# A nanobody against an RHS repeat protein

Our target was an RHS repeat protein from an unclassified Nitrospira, and the sequence we used may be a single domain of it. The site was a surface of threonine-rich strands, together with neighbouring loops. Everything you'll hear, structures and outcomes alike, was computed; none of it comes from a binding measurement.

The target: MNRTSTRKDPLLNTETYTYDNNGNLATLLDRKSQTTTYTYDPLNRRTKATFQDGTSTNYTYDAGNRITQVQEKNSGGTVTATITRVYDGLDRLTQEVTAQETVNYTYDNANRRRQLQQGDKLGDH

The starting binder, a 114-residue nanobody: QVQLQESGGGLVQAGGSLRLSCAASGSSYSFKFMGWYRQAPGKQREFVAISLSGTTFYAGSVKGRFTISRDNAKNTVYLQMNSLEPEDTAVYYCNVDDTYDSYWGQGTQVTVSA

Computed backbone of the complex, before any changes:
Amino acid sequence: MNRTSTRKDPLLNTETYTYDNNGNLATLLDRKSQTTTYTYDPLNRRTKATFQDGTSTNYTYDAGNRITQVQEKNSGGTVTATITRVYDGLDRLTQEVTAQETVNYTYDNANRRRQLQQGDKLGDH
Amino acid sequence: QVQLQESGGGLVQAGGSLRLSCAASGSSYSFKFMGWYRQAPGKQREFVAISLSGTTFYAGSVKGRFTISRDNAKNTVYLQMNSLEPEDTAVYYCNVDDTYDSYWGQGTQVTVSA
């Protein structure tokens, strides 16, 4: 842990920040006495934010430091939402998947992105 | 493959104490996230206590009564439950996360009689 900082006022409300040895924010104790804790992988990428109520947001990365998945977990540790992202070899987003839809993107030779609407025509209704 | 085994559940009278243990096998020793969760009949599973990178979190209903601790040499997490109330009756599960995976025990029943 490289440093700890604290703000305190006479009204007993404080914010306290701690940092890991690499300078990443590790914990935040906010002015409402709620703690958020962050974890990181060996490449200093945030993998988890855990909140006072036990909920969390969880991140997965590929080798190119791009987020490939975000998961929300409820206070019971159950995944309640997932966003998945796929990239091409040039670090460009080509697909995003949520519970509601899949969106695909293509790129022209000038690196301009086009969104392709998927799934609306697959016998919905 | 990580496997978790909870123990220490049972029947106890209100006001009593139990100590739950959860031993991890088949794992690396560096779990940053270890936690206890519970599910009462007809209810959603909820967190009870989480140990994460030197920080502990407690559900409001157990704060001051329950204490999470760990023994990294034994790859084991504990839950000391004091001043038990009938509302604490549930199946208690242990959970550990590594960077990419979440592992759950099979659960141990705790029953607190009035």

Residues are numbered sequentially along each chain, with no antibody numbering scheme.

At the outset, the binder's CDR2 lay across the target's threonines, while Phe33 in CDR1 and Asp97 in CDR3 met the target's Lys48. The binder's framework leaned on the target loop around Ser75. A script chose the edits, and each candidate was compared with the best design so far, which I'll call the reference.

## CDR2 and the threonine-rich strands

When S53R and F57G, both in CDR2, were introduced into the starting design, predicted binding was greatly weakened. The binder's Ser53 had only grazed the target's Thr39, while Phe57 had rested on the target's Thr35, Thr37 and Gln52. The candidate had no dependable placement. Adding a bulky charge or removing a packing ring could each have been responsible.

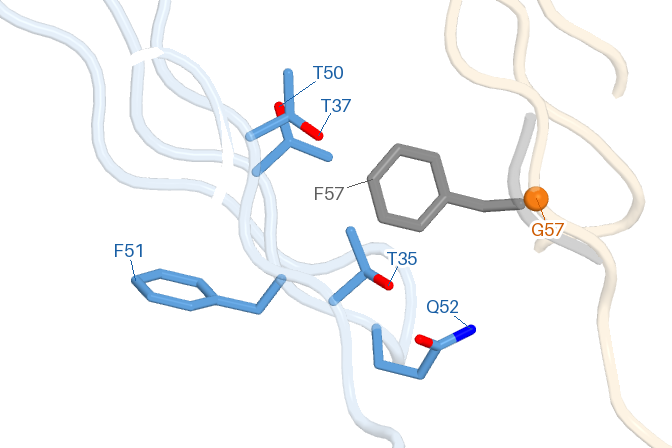
F57G overlaid on the earlier pose near target Thr35, Thr37 and Gln52, with the old side chain gray, the new one orange and target residues blue. In every panel, a dashed line is a polar contact in that particular model; the text counts only contacts that most of the models share.

The predicted effect on affinity of F57I alone was beneficial. Isoleucine kept the packing against the target's Gln52 and gave up Thr35 and Thr37, while the binder's Thr55, also in CDR2, settled onto the target's Thr27 and Thr37. Perhaps a smaller nonpolar side chain let the loop sit more comfortably. This candidate became the reference.

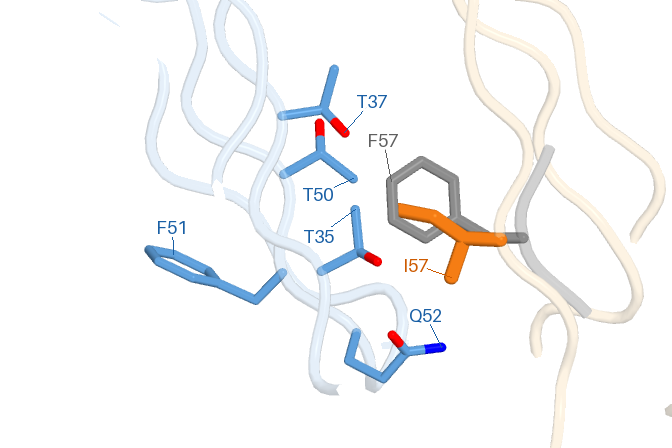
F57I beside target Thr35, Thr37 and Gln52.

## The lysine pair and the surface around Gln52

So here's the deal with F33I plus D97W: the candidate was predicted to bind far worse. The binder's Phe33 had packed against the target's Lys48, and Asp97 had formed salt bridges with the target's Lys48 and Lys73. No convincing complex emerged, plausibly because both the ring and the negative charge serving that patch were gone.

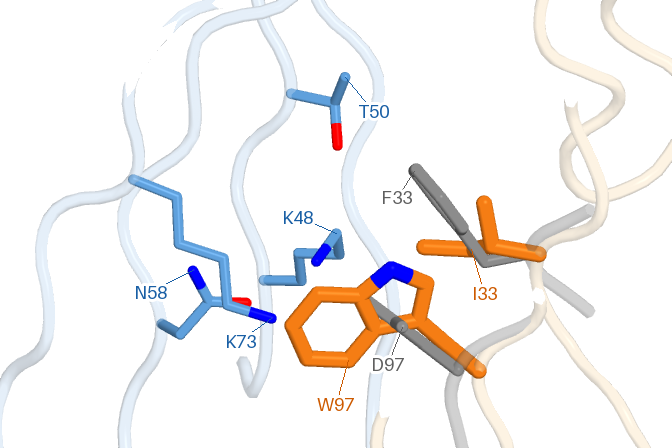
D97W and F33I overlaid on the earlier pose near target Lys48 and Lys73.

When I57N went into the reference, modelled binding fell sharply. Asparagine exchanged packing on the target's Gln52 for hydrogen bonds to that residue and to the target's Phe51 backbone. Meanwhile, the binder's Thr55 left the target's Thr37, and framework Phe47 stopped packing on the target's Ser75. New hydrogen bonds must repay the cost of shedding water, and these apparently didn't make up for the lost packing.

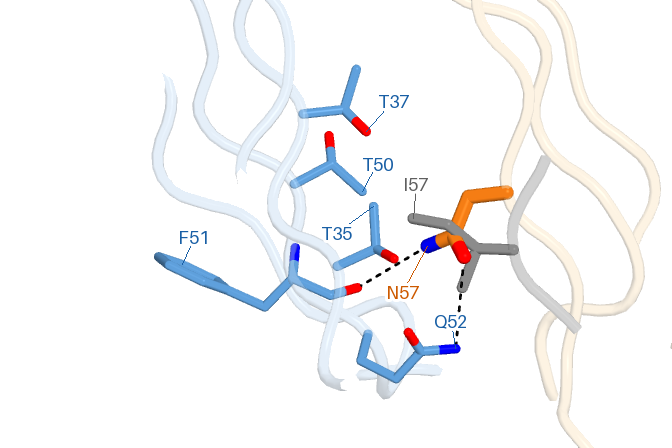
I57N beside target Phe51 and Gln52.

The expected effect of I57K with Y100Q was strongly detrimental. The binder's Ile57 had sat against the target's Gln52, and Tyr100, in CDR3, against the target's Thr60. Both gave way to flexible polar side chains, and the candidate could not be placed reliably, so we couldn't apportion the damage.

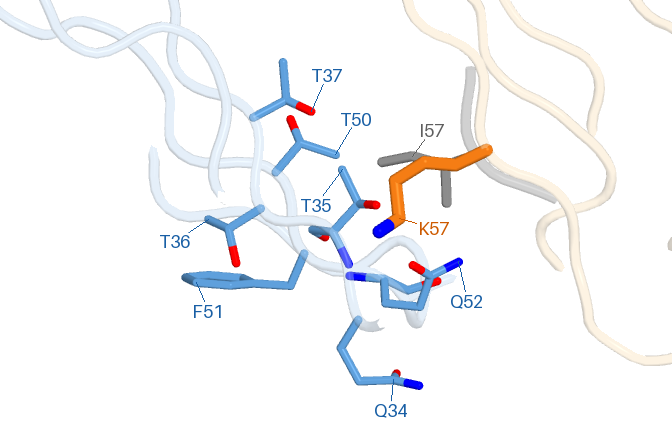
I57K overlaid on the earlier pose near target Thr35, Thr37 and Gln52.

The story with I50R and Y100Q was that predicted binding got much worse. The binder's Ile50, in CDR2, had only brushed the target's Thr50 and Gly54. Arginine may have crowded that spot, or the binder may have missed Tyr100's ring on the target's Thr60. With no trustworthy pose, both remained possible.

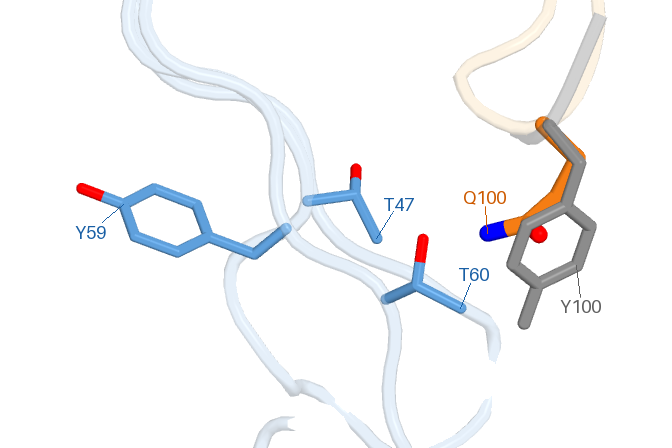
Y100Q overlaid on the earlier pose near target Thr47, Tyr59 and Thr60.

When D97K was introduced by itself, predicted binding was severely weakened. An acid that had paired with the target's Lys48 and Lys73 became another positive charge, and no clear binding mode remained. Repulsion in place of attraction was the natural inference.

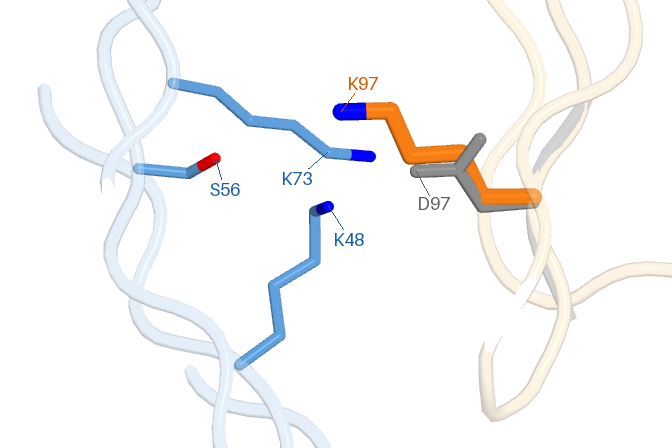
D97K overlaid on the earlier pose near target Lys48 and Lys73.

For I57R, the computed effect on affinity was heavily detrimental. The binder's snug contact with the target's Gln52 gave way to an uncertain docking. Arginine is long and charged, probably a poor match for this uncharged patch.

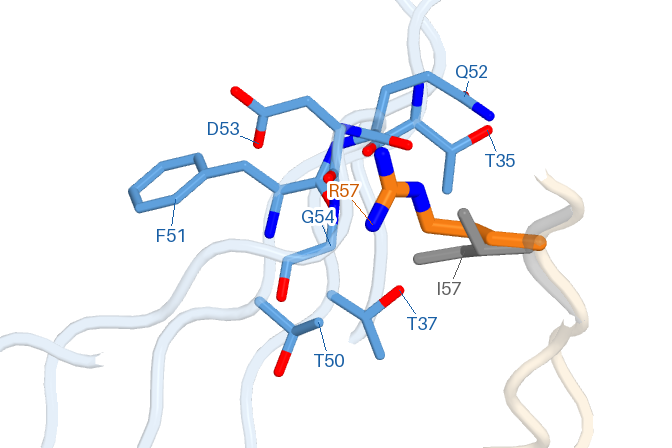
I57R overlaid on the earlier pose near target Thr37, Gln52 and Asp53.

Here's how the F33H and I50A candidate came out: it was expected to bind worse. The binder's His33 only skimmed the target's Lys48, where phenylalanine had packed, and Ala50 made no lasting contact. Elsewhere, the binder's Ile57 reached the target's Thr35 and its Tyr58 backbone hydrogen-bonded to the target's Gln52, but its Thr55 lost the target's Thr37. Thinner packing at either edited position could explain the decline.

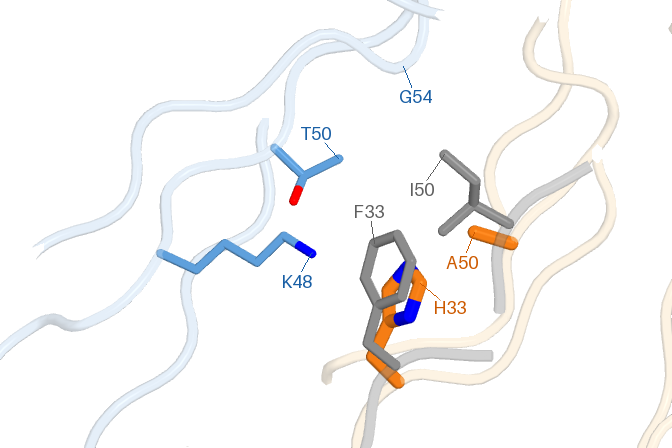
F33H and I50A beside target Lys48, Thr50 and Gly54.

With I57W in the reference, modelled binding was greatly weakened. Where isoleucine had packed on the target's Gln52, tryptophan left the binder without a credible pose. Phenylalanine had been accommodated here, so the larger double ring may simply have been too much.

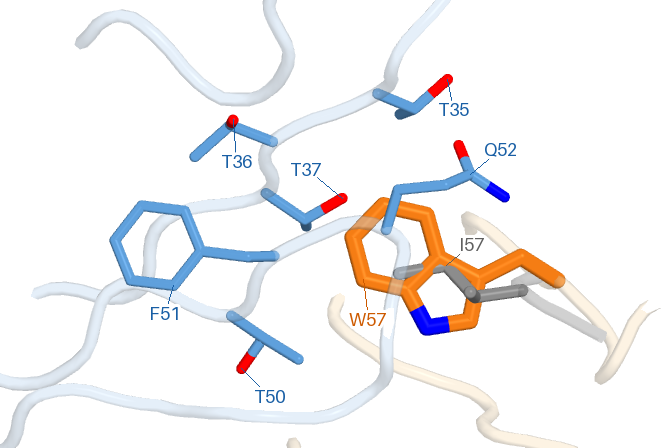
I57W beside target Thr35, Thr37 and Gln52.

The predicted effect of I57L with S102L was also strongly detrimental. The binder's Ile57 had engaged the target's Gln52, while Ser102, in CDR3, had just touched the target's Lys73. The complex became poorly defined. Leucine branches differently from isoleucine, but a greasy group beside that lysine could equally have been the trouble.

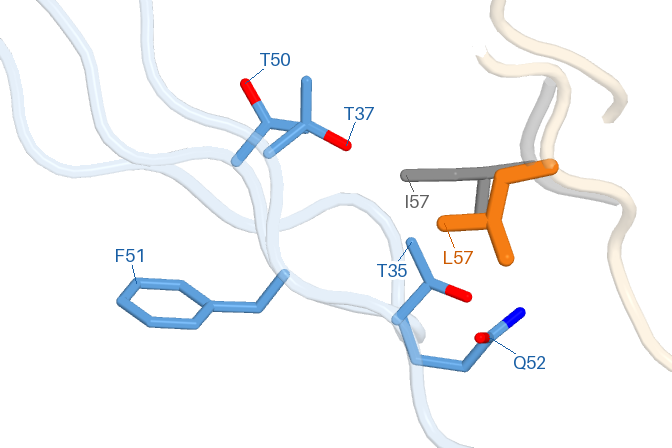
I57L overlaid on the earlier pose near target Thr35, Thr37 and Gln52.

So what about F33Q with I57V? That candidate was predicted to bind far worse, and it docked differently. The binder's residue 33 left the target's Lys48 for a hydrogen bond to the Tyr38 backbone, and its residue 57 moved from the target's Gln52 to Thr27. Those contacts belonged to another arrangement, so they said little about valine in the original one.

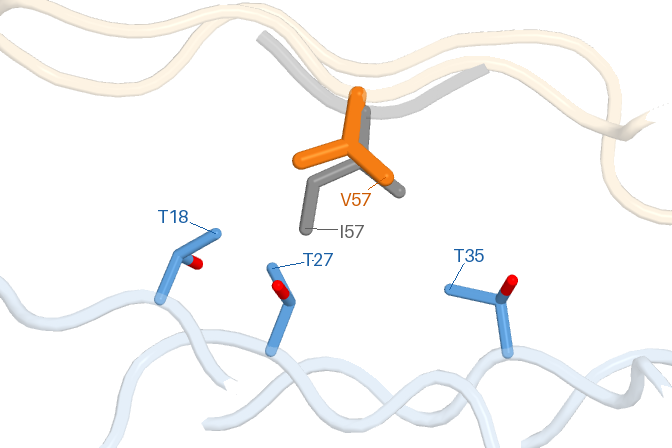
I57V near target Thr18, Thr27 and Thr35, with the old binder laid onto the new pose.

When I57K and D97A were introduced together, expected binding dropped steeply. The pose shifted here too: the binder's Lys57 lay on the target's Tyr19 instead of Gln52, and Ala97 merely grazed the target's Arg46. Alanine cannot form the salt bridges to the target's lysines, so the binder had probably lost an anchor, although either edit could have displaced it.

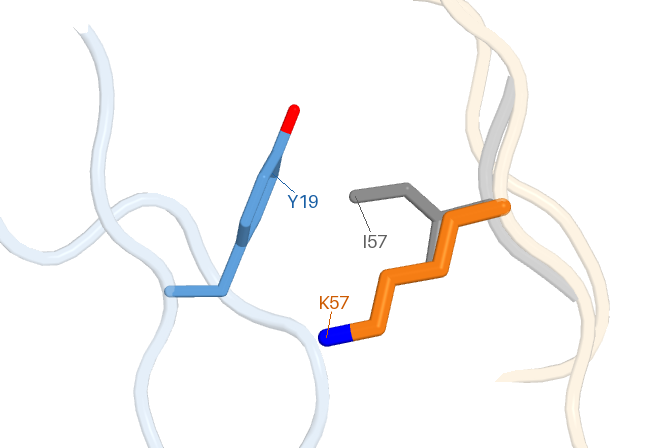
I57K near target Tyr19, with the old binder laid onto the new pose.

## The strand carrying Thr37 and Thr39

The predicted effect on affinity of L52I, in CDR2, with D97E was beneficial. The binder's Ile52 packed on the target's Thr37 and Thr39, as leucine had, and Glu97 kept the salt bridges to the target's Lys48 and Lys73. The binder's Thr55 even lost the target's Thr37, so the contacts didn't explain the gain. Glutamate's longer reach or isoleucine's shape might have helped, but neither was tested alone. Both edits were carried forward as the new reference.

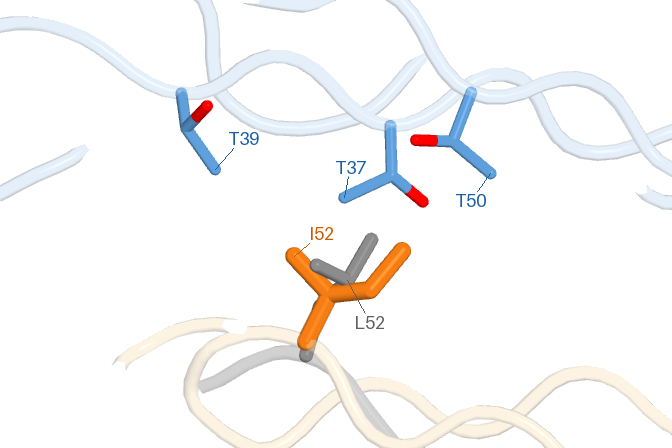
L52I beside target Thr37, Thr39 and Thr50.

Here's the deal with I52Y: it was modelled to bind worse. Tyrosine kept the target's Thr37 and Thr39, added packing on Tyr38, and hydrogen-bonded to its backbone. The binder's Ile57 also gained the target's Thr35, but framework Arg45 lost its hydrogen bond to the target's Thr78. The larger ring may have nudged the whole binder, trading local gains for a poorer overall fit.

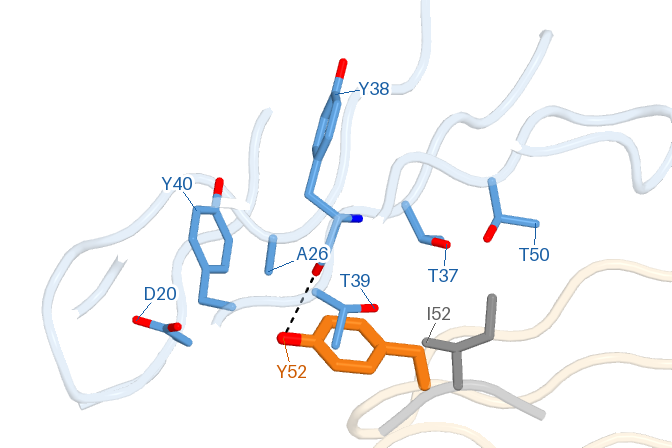
I52Y beside target Thr37, Tyr38 and Thr39.

## The Asp41 loop and the CDR2 contacts

When T99S was introduced into CDR3, predicted binding was left essentially unchanged. Serine packed on the target's Asp41 as threonine had, and the binder's Tyr100 also came to rest against it. Threonine's methyl group seemed dispensable, and the reference stayed as it was.

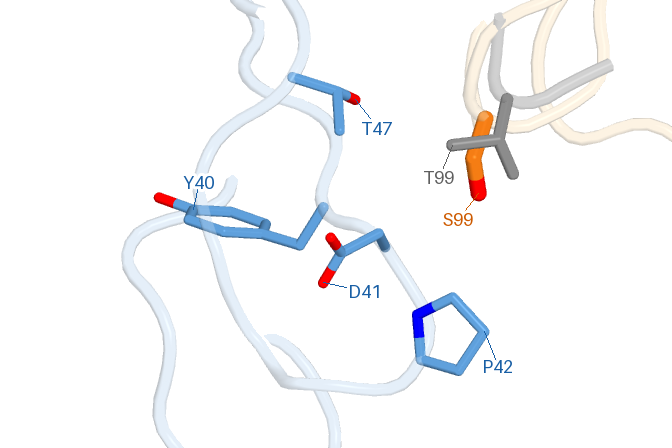
T99S beside target Tyr40, Asp41 and Pro42.

The expected effect of I57E was strongly detrimental. With glutamate replacing the isoleucine that packed on the target's Gln52, no reliable pose was found. Arginine had fared similarly, suggesting that this position disliked charge of either sign.

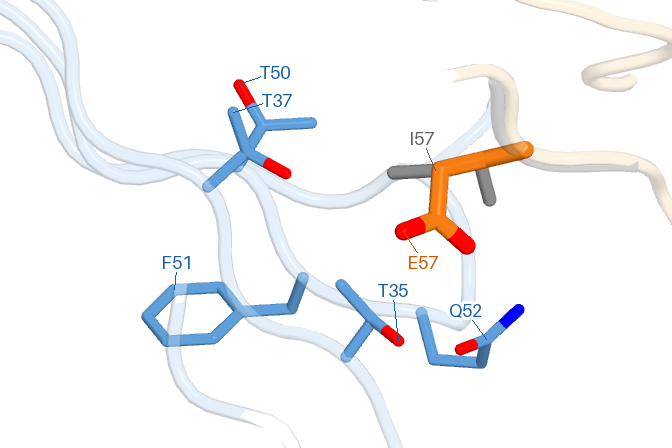
I57E overlaid on the earlier pose near target Thr35, Thr37 and Gln52.

As for F33P with T55Q, the candidate was predicted to bind worse. The binder's Gln55 kept the target's Thr27 and added Thr37, but Pro33 no longer held the target's Lys48, and the binder's Thr99 came off the target's Asp41. Losing the ring and constraining the CDR1 backbone was a plausible cause, though the edits weren't separated.

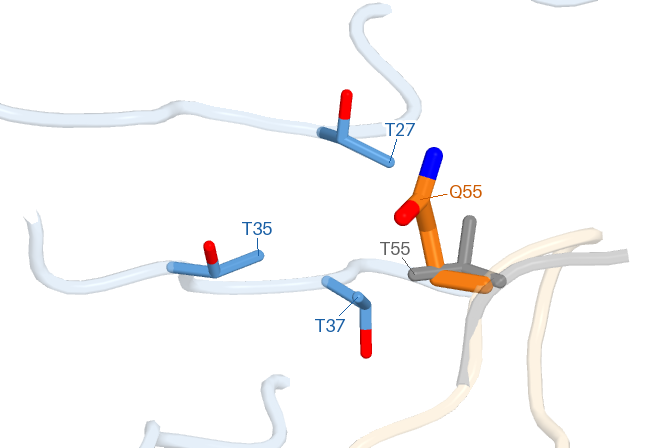
T55Q beside target Thr27, Thr35 and Thr37.

When T99H went in, computed binding stayed about the same. Histidine retained the packing on the target's Asp41, reached Pro42 and hydrogen-bonded to the Tyr40 backbone, while the binder's Tyr100 again packed on that aspartate. The added contacts brought no evident advantage, so threonine stayed.

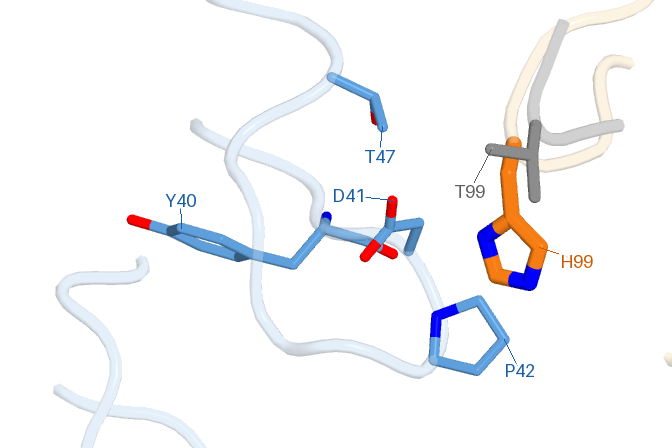
T99H beside target Tyr40, Asp41 and Pro42.

## The interface as a whole

The best design overall carried L52I, F57I and D97E. It was predicted to bind far better than the start, with a confidently modelled interface.

Its sequence: QVQLQESGGGLVQAGGSLRLSCAASGSSYSFKFMGWYRQAPGKQREFVAISISGTTIYAGSVKGRFTISRDNAKNTVYLQMNSLEPEDTAVYYCNVEDTYDSYWGQGTQVTVSA

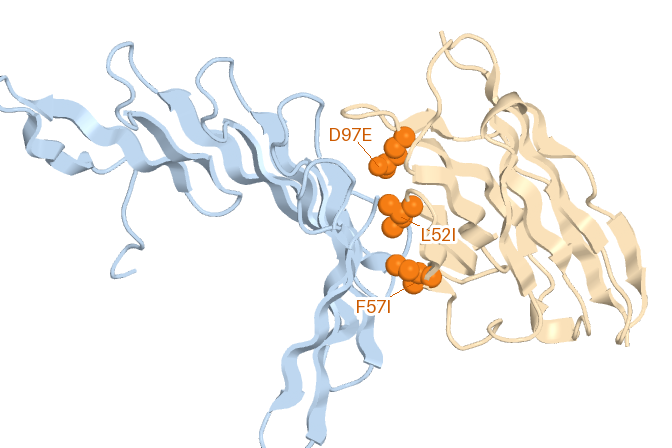
The final complex, with the target pale blue, the binder pale orange and the side chains that differ from the start as orange spheres.

So what did this target want? The predictions favored an acid at binder position 97, facing the target's Lys48 and Lys73, and medium-sized nonpolar side chains in CDR2: isoleucine at 52 on the target's Thr37 and Thr39, and isoleucine at 57 on its Gln52. They also supported keeping the binder's Phe33 on the target's Lys48 and Tyr100 by its Thr60 and Asp41, although those rings were only replaced alongside other edits. Binder position 99 was permissive, accepting threonine, serine or histidine.

Several unedited binder residues completed the modelled interface. Lys32 hydrogen-bonded to the target's Tyr40 backbone, and Thr55 packed on its Thr27. Framework Tyr37, Arg45, Glu46, Phe47 and Trp104 held the target loop from Ser75 to Thr78.

The predictions argued against a positive charge at binder position 97, tyrosine at 52, and charged, polar or oversized side chains at 57. Above all, they favored preserving the fit across the whole surface over collecting extra contacts in one spot.